Designing a minibinder against a DUF1488 domain-containing protein

The target is a DUF1488 domain-containing protein from Betaproteobacteria, and the sequence shown may be one domain of it.

Target sequence: MKIEFIGPATIAEDGGINYPAKIDGRDLICHFSYEVLEDIDPEAFLGNSLEHFAKHQLALLSIAEQKILGGHAHSSKLQIFSNDLPSGWEHEER

Starting binder, 64 residues: SVKEIKRAFHESLQAFAREIIAGLEEWLANGGSEEIYKFLKSLTLKIARKTKREFNAELDRRNQ

Predicted starting complex, target first:
């Protein structure tokens, strides 16, 4: 399986991030919810999603890659939610 | 719609948090402690995010 993260990041309708990718030549849009951006970087709460995504791009794309390798990219769009973060990120769920 | 209500509420909390943080930044620029500034900014964001999450969860429950 060949995974290529193409970019560029764009602001999605929900305020999160859409990131173009390819899996074995097939087009895929990785959508990172605004909520997942906030969980990684609380300052994302204040807006400017592109800046905050760029700061954490390697970590966010790594999460997308793990989800693709786990067989979750069945359509042209992959959703990344807060639940996809490693448990160390969500220790304060209240 | 639920999606529109969530966005409107988030925008209101953003405006509130921005006003608090702007006050903190002004206080810092006038000789305030950087350590206290970081703490209060972090707390402001934590409370705002928690409030948004609880509101969104309640909306989701009512629309199941």

Every structure and every change in binding described here was computed by a model that scores predicted interfaces; nothing was measured.

Step 1 tried K3S/R7F/L45E/K46E on the starting binder, which served as the first baseline. In helix 1, K3 grazed target E13, and R7 hydrogen-bonded to the backbone of E13. In helix 2, L45 lay against target P42, E43, F45 and L46, while K46 came only lightly near target E92. The K3S/R7F/L45E/K46E variant of the binder was predicted to lose a great deal of affinity, so the baseline stayed as it was. The model could not place the variant with confidence, which leaves no new contacts to read. A likely contributor is L45E, which puts a negative charge among greasy residues and beside the target's own acid E43, though four swaps came together.

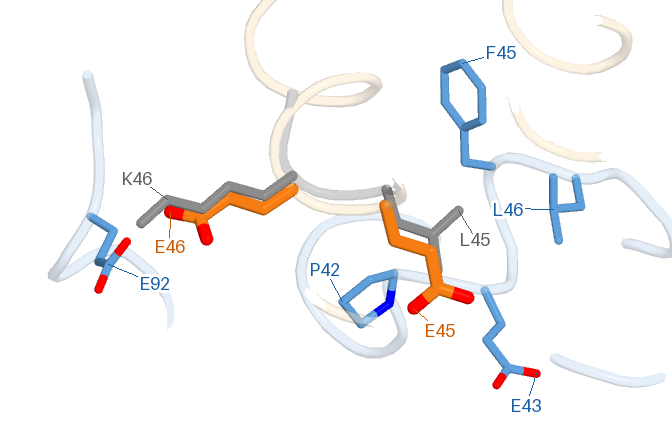
Close-up of L45E and K46E laid onto the earlier design's pose, with the old side chains gray, the new ones orange and target residues P42, E43, F45, L46 and E92 blue. In every panel, a dashed line is a polar contact in that particular model; the description keeps to bonds found in a majority of the models.

Step 2 tried K3D/R18K/K41E/K50T. Binder K3 touched target E13 lightly, and R18, in helix 1, hydrogen-bonded to the backbone of target L46. K41, in helix 2, paired its positive charge with target E43, and K50 had no lasting contact with the target. As long as K3D/R18K/K41E/K50T was included, the binder was expected to underperform the baseline by a wide margin, and the swaps were dropped. No trustworthy pose came back. K41E probably hurt, since it sets acid against acid at target E43, but the step cannot separate it from its companions.

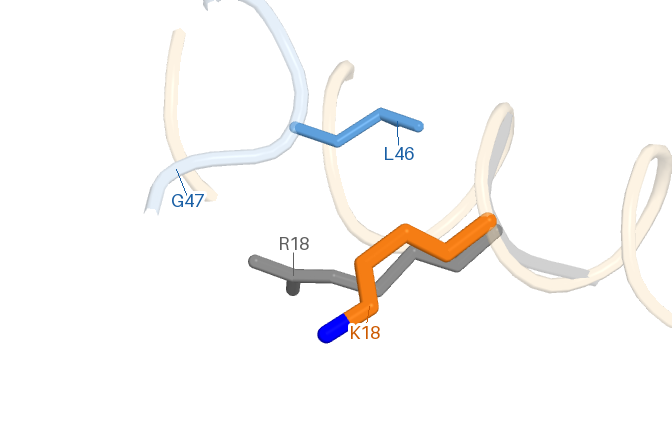
Close-up of R18K laid onto the earlier design's pose, with target residues L46 and G47.

Step 3 tried K3I/K46R/K52Q/N56D. K3 and K46 made only faint contact, with target E13 and E92 respectively. K52, in helix 2, formed a salt bridge with target E38 and lay against target F45. N56, one turn further along, had no steady partner. Scoring of K3I/K46R/K52Q/N56D against the target placed it far below the baseline, by the model's estimate, and the baseline was kept. Again the binder had no reliable predicted position. One plausible reason is that K52Q gave up the positive charge facing target E38.

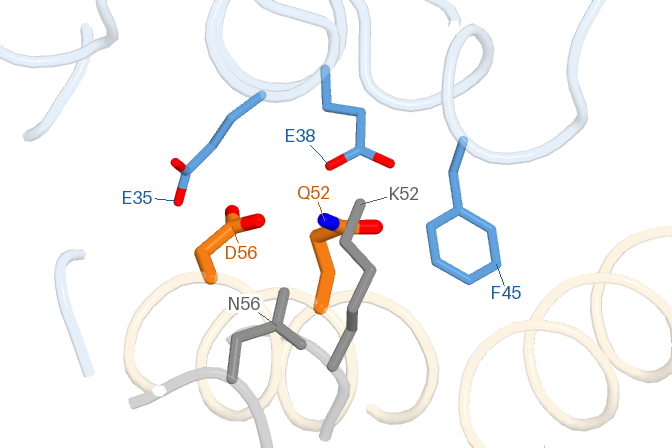
Close-up of K52Q and N56D laid onto the earlier design's pose, with target residues E35, E38 and F45.

Step 4 tried K3I/R7L/L43E/L45I. K3 and R7 were still the lysine that grazed target E13 and the arginine bonded to its backbone. L43, in helix 2, touched nothing on the target, and L45 covered target P42, E43, F45 and L46. For binding to the target, K3I/R7L/L43E/L45I was predicted to be beneficial, and this variant became the new baseline. I3 and L7 now both rested against target D14, and I45 kept P42, E43 and L46 but not F45. E43 of the binder still touched nothing. Elsewhere, binder R53 gained contact with target E35, and K52 let go of target F45. The gain may come from the extra greasy surface at positions 3 and 7, though the step does not isolate it. K3I had also been part of step 3, so it does not guarantee success.

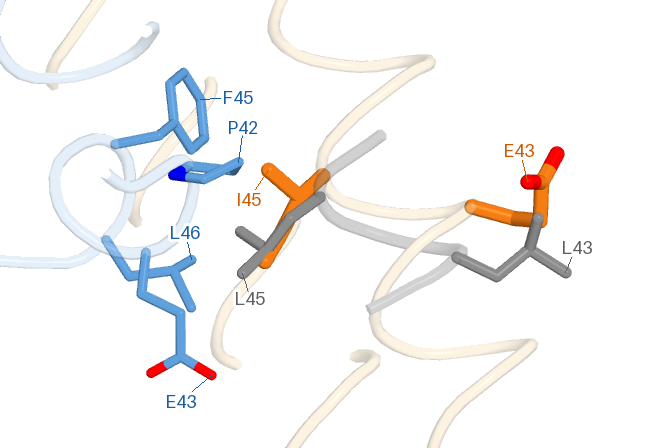
Close-up of L45I and L43E, with target residues P42, E43, F45 and L46.

Step 5 tried Q14E/I45Y/K52F/R53E. Q14, in the middle of helix 1, hydrogen-bonded to the backbone of target F45 and G47 and lay on F45. I45 covered target P42, E43 and L46, K52 was paired with target E38, and R53 rested on target E35. If Q14E/I45Y/K52F/R53E were engineered into this binder, the model expected the target to find it a much looser partner, so the baseline did not change. The complex could not be modelled with confidence. Charge offers a reasonable explanation: K52F removed a positive group facing an acid, and R53E put a negative one next to another.

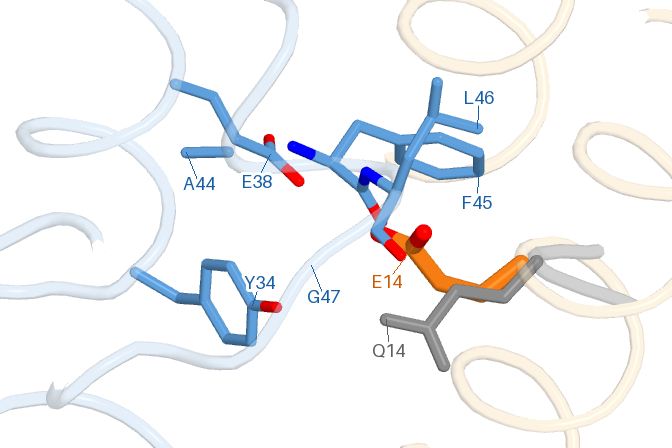
Close-up of Q14E laid onto the earlier design's pose, with target residues Y34, E38, A44, F45, L46 and G47.

Step 6 tried I5E/H10K/I36E/K52L. I5 in helix 1 and I36 in helix 2 had no steady target contact. H10, in helix 1, lay on target Y34 and F45 and hydrogen-bonded to the backbone of F45. K52 held its salt bridge with target E38. The I5E/H10K/I36E/K52L variant of the binder was predicted to gain affinity, and it was carried forward as the baseline. K10 now formed the salt bridge with target E38 and stayed against Y34, while L52 also lay on Y34. Binder N56 gained a hydrogen bond to Y34, and L13 lost its contact with target F45. It seems the positive charge that E38 favors can come from position 10, leaving position 52 free for a greasy side chain. The two new glutamates touched nothing on the target.

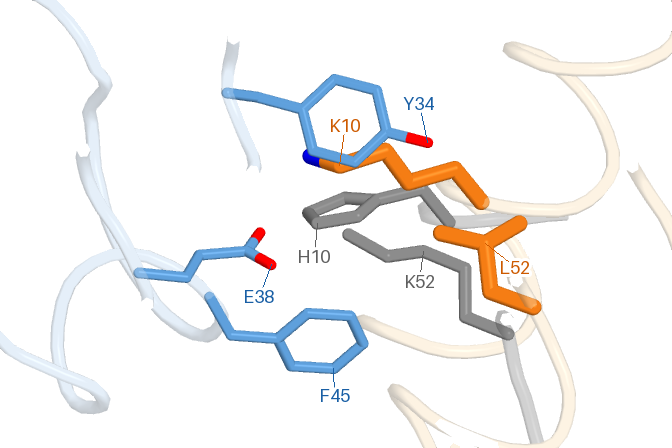
Close-up of H10K and K52L, with target residues Y34, E38 and F45.

Step 7 tried F9Q/S42A. F9 sits in helix 1 and S42 in helix 2, and neither had steady contact with the target. As long as F9Q/S42A was included, the binder was predicted to fall far behind the baseline, which therefore stood. The model gave no dependable pose. The contacts do not explain this result, and it is a reminder that residues away from the interface can still matter.

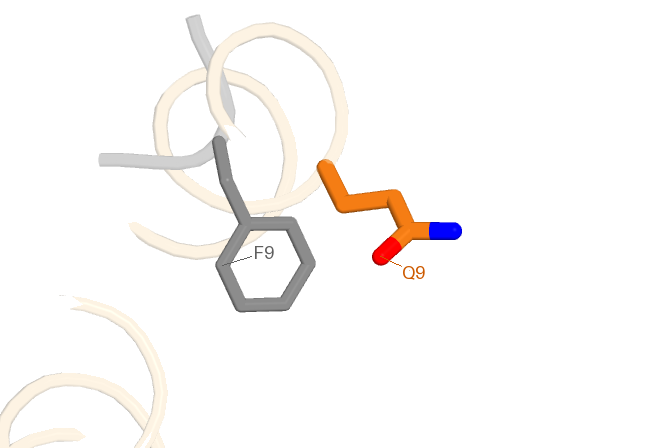
Close-up of F9Q laid onto the earlier design's pose, with no target residue close enough to be drawn.

Step 8 tried Q14I/I21E. Q14 hydrogen-bonded to the backbone of target F45 and lay on its side chain, and I21, two turns further along helix 1, lay on target L46. Scoring of Q14I/I21E against the target placed it above the baseline, again as a prediction, and it became the new one. I14 covered both F45 and L46, whereas E21 only brushed L46. K10 regained contact with target F45, and binder R49 gained a hydrogen bond to the backbone of target E38. A greasy side chain at position 14 probably suits the greasy pair F45 and L46, enough to make up for the lost hydrogen bond.

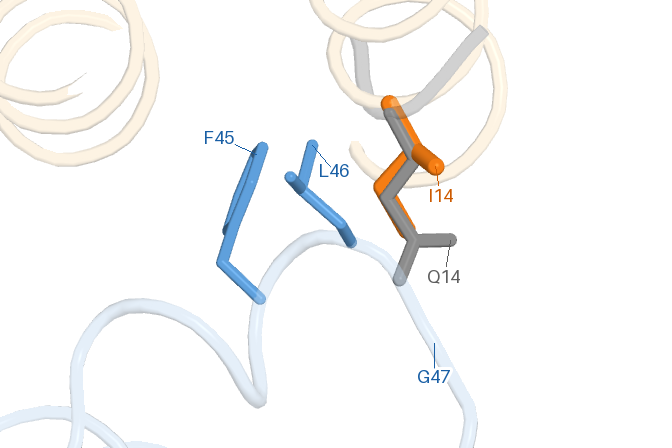
Close-up of Q14I, with target residues F45, L46 and G47.

Step 9 tried K10Q/A48V. K10 lay on target Y34 and F45 and formed a salt bridge with target E38. A48, a small residue in helix 2, lay on target F45. For binding to the target, K10Q/A48V was predicted to be strongly harmful, and the baseline remained in place. No confident arrangement was found. Q10 is neutral and cannot pair with E38 as lysine does, which may be part of the cause; the bulkier V48 may be another.

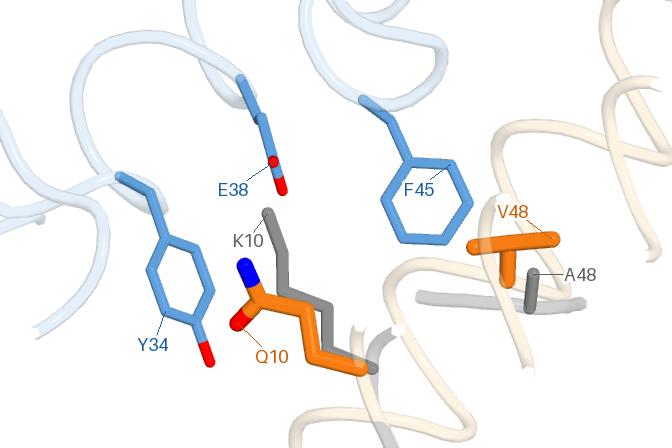
Close-up of K10Q and A48V laid onto the earlier design's pose, with target residues Y34, E38 and F45.

Step 10 tried I3V/K10E/I45M/K46H. I3 rested on target D14, and K10 held target Y34, F45 and E38 as before. I45 covered target P42, F45 and L46, and K46 made slight contact with target E92. If I3V/K10E/I45M/K46H were engineered into this binder, the target was expected to find it a far looser partner, so none of the swaps was kept. The pose was lost as well. K10E is the most suspect on chemical grounds, because it would face target E38 with a like charge.

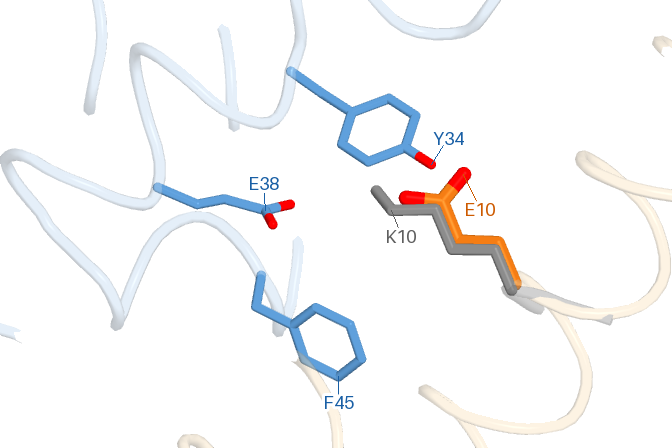
Close-up of K10E laid onto the earlier design's pose, with target residues Y34, E38 and F45.

Step 11 tried L7A/L13Y/E21V/I45Q. L7 rested on target D14, L13 barely reached target F45, E21 brushed target L46, and I45 covered P42, F45 and L46. The L7A/L13Y/E21V/I45Q variant of the binder was predicted to lose affinity heavily, and the baseline was unchanged. The model could not settle on a position for it. I45Q may have contributed by placing a polar group against a mostly greasy patch, and L7A also trimmed away greasy surface.

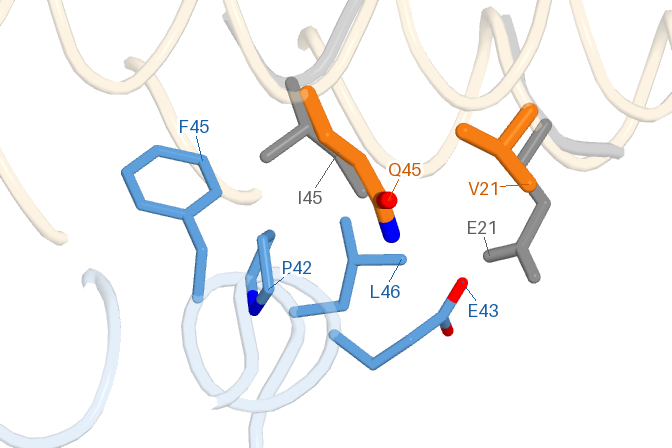
Close-up of I45Q and E21V laid onto the earlier design's pose, with target residues P42, E43, F45 and L46.

Step 12 tried R18Y/I45M/K46R/R53K. R18 hydrogen-bonded to the backbone of target L46 and also lay against that residue. I45 covered P42, F45 and L46, K46 lightly met E92, and R53 no longer had a steady partner. As long as R18Y/I45M/K46R/R53K was included, the binder was predicted to trail the baseline badly, and it was set aside. No believable pose was returned. K46R and R53K keep their charge, so suspicion falls more on R18Y, which loses a positive group, and on I45M, which changes the shape of a greasy contact.

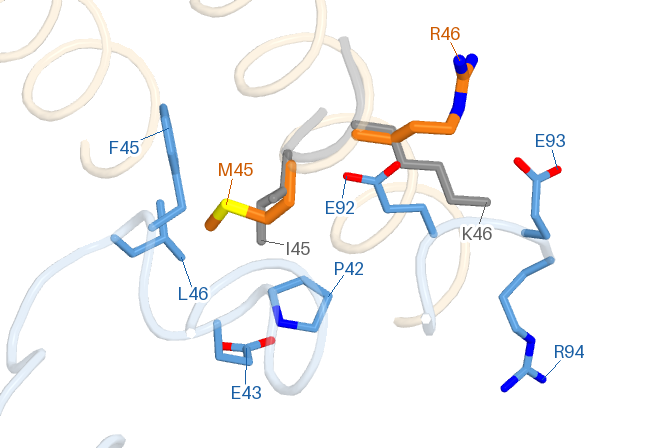
Close-up of I45M and K46R laid onto the earlier design's pose, with target residues P42, E43, F45, L46, E92, E93 and R94.

Step 13 tried R18Y/I45F, a smaller set at two of the same positions. R18 still held target L46 through its backbone and side chain, and I45 still covered P42, F45 and L46. Scoring of R18Y/I45F against the target placed it far below the baseline, as computed, and the baseline carried on. Once more there was no firm pose. F45 on the binder is as greasy as isoleucine but larger and flat, so the fit at this spot may depend on size as well as greasiness; R18Y could equally be to blame.

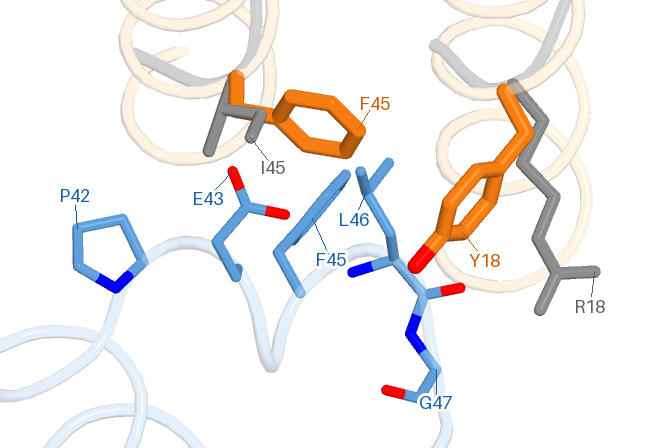
Close-up of I45F and R18Y laid onto the earlier design's pose, with target residues P42, E43, F45, L46 and G47.

Step 14 tried L7N/R18L/K41H/N56K. L7 rested on target D14, R18 held L46, K41 was paired with target E43, and N56 hydrogen-bonded to target Y34. For binding to the target, L7N/R18L/K41H/N56K was predicted to be very harmful, so the baseline was retained. The predicted complex was not reliable. Every swap altered a residue in contact with the target, and R18L in particular cannot make a side-chain hydrogen bond to L46, but no single cause can be named.

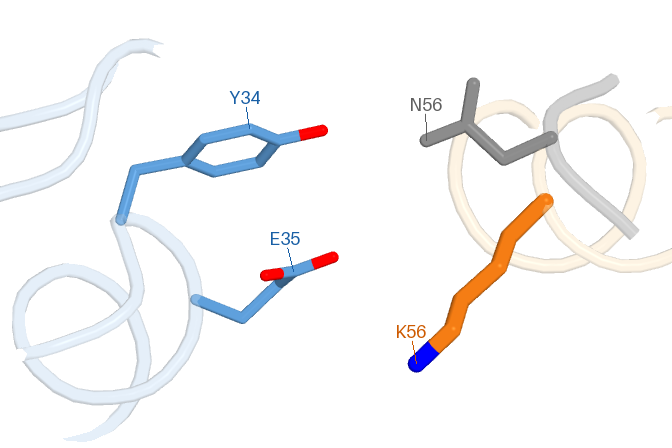
Close-up of N56K laid onto the earlier design's pose, with target residues Y34 and E35.

Step 15 tried I45T/K46M. I45 covered target P42, F45 and L46, and K46 only skimmed E92. If I45T/K46M were engineered into this binder, the prediction was that the target would find it a much looser partner, and the baseline held. The model offered no secure placement. Threonine is smaller and more polar than isoleucine, which probably weakens the greasy contact, although K46M also removed a positive charge near an acid.

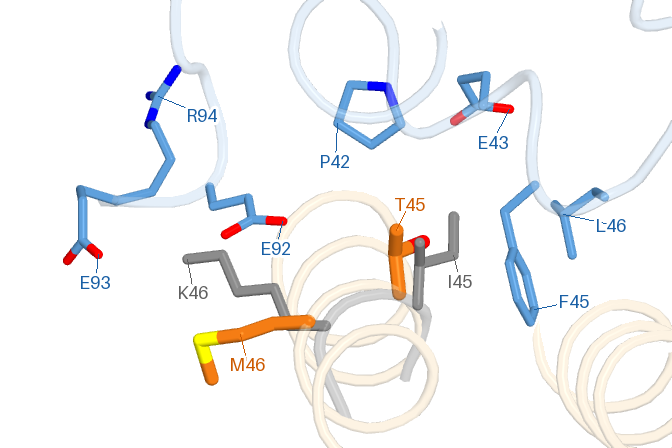
Close-up of I45T and K46M laid onto the earlier design's pose, with target residues P42, E43, F45, L46, E92, E93 and R94.

Step 16 tried K10Q/K46Q. K10 lay on target Y34 and F45 and was paired with E38, and K46 lightly touched E92. The K10Q/K46Q variant of the binder was predicted to lose much of its affinity, and the baseline was left as it was. The pose was again uncertain. Both swaps removed a positive charge near a target acid, and the loss at position 10, where the contact was stronger, seems the likelier problem.

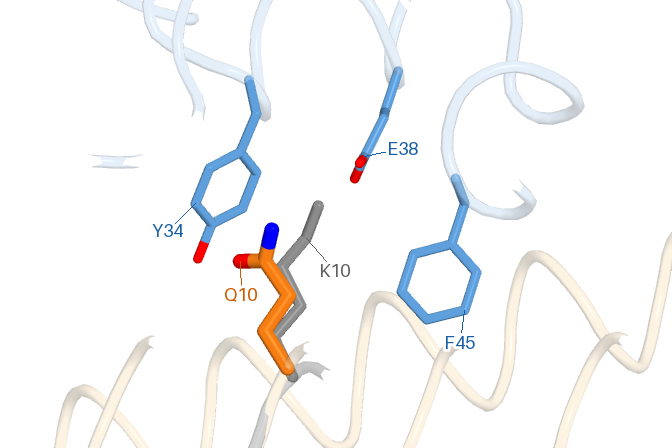
Close-up of K10Q laid onto the earlier design's pose, with target residues Y34, E38 and F45.

The best design overall was therefore the variant from step 8, which also carries the swaps from steps 4 and 6. It was predicted to bind far better than the starting binder, with a confidently modelled interface.

Final binder: SVIEEKLAFKESLIAFAREIEAGLEEWLANGGSEEEYKFLKSETIKIARKTLREFNAELDRRNQ

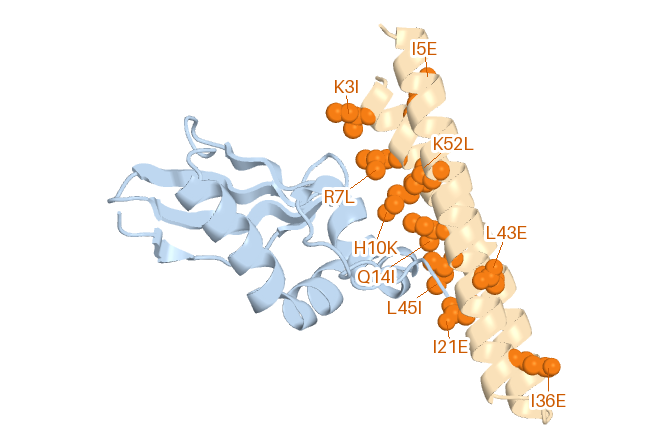
The whole final complex, with the target pale blue, the binder pale orange and the side chains that differ from the start shown as orange spheres.

What the predictions favor for this target is a greasy center with basic residues around it. Binder positions 14 and 45 meet target F45 and L46, with 45 also reaching P42. Isoleucine served at both. At position 45, leucine also worked in the starting binder, but glutamate, tyrosine, methionine, glutamine, phenylalanine and threonine all appeared in failed variants. None was tested alone, so the safest reading is to keep a mid-sized, branched, greasy side chain there. A48 also meets F45, and its only replacement, valine, failed alongside K10Q.

The target's acids call for positive charge. K10 pairs with target E38, R49 with E38 and D39, and K41 with E43. Glutamine at position 10 failed twice with different companions, and glutamate failed once, so lysine looks well worth keeping. R49 was never changed. R18 bonds to the backbone of target L46, and lysine, tyrosine and leucine there all appeared only in failures.

At the edges, I3 and L7 rest on target D14, while L52 and N56 meet target Y34. Greasy residues at 3, 7 and 52 were part of improved designs, but always in company, and phenylalanine at 7 or 52 appeared only in failures.

What to avoid, above all, is negative charge facing the target's acids, as at binder positions 10 and 41, or within the greasy patch at 45. Glutamates at 5, 36 and 43, which touch nothing on the target, and at 21, which barely does, were carried in improved designs. Caution is also wise at F9, S42 and K46: changes there came only in failed variants, for reasons the contacts do not settle.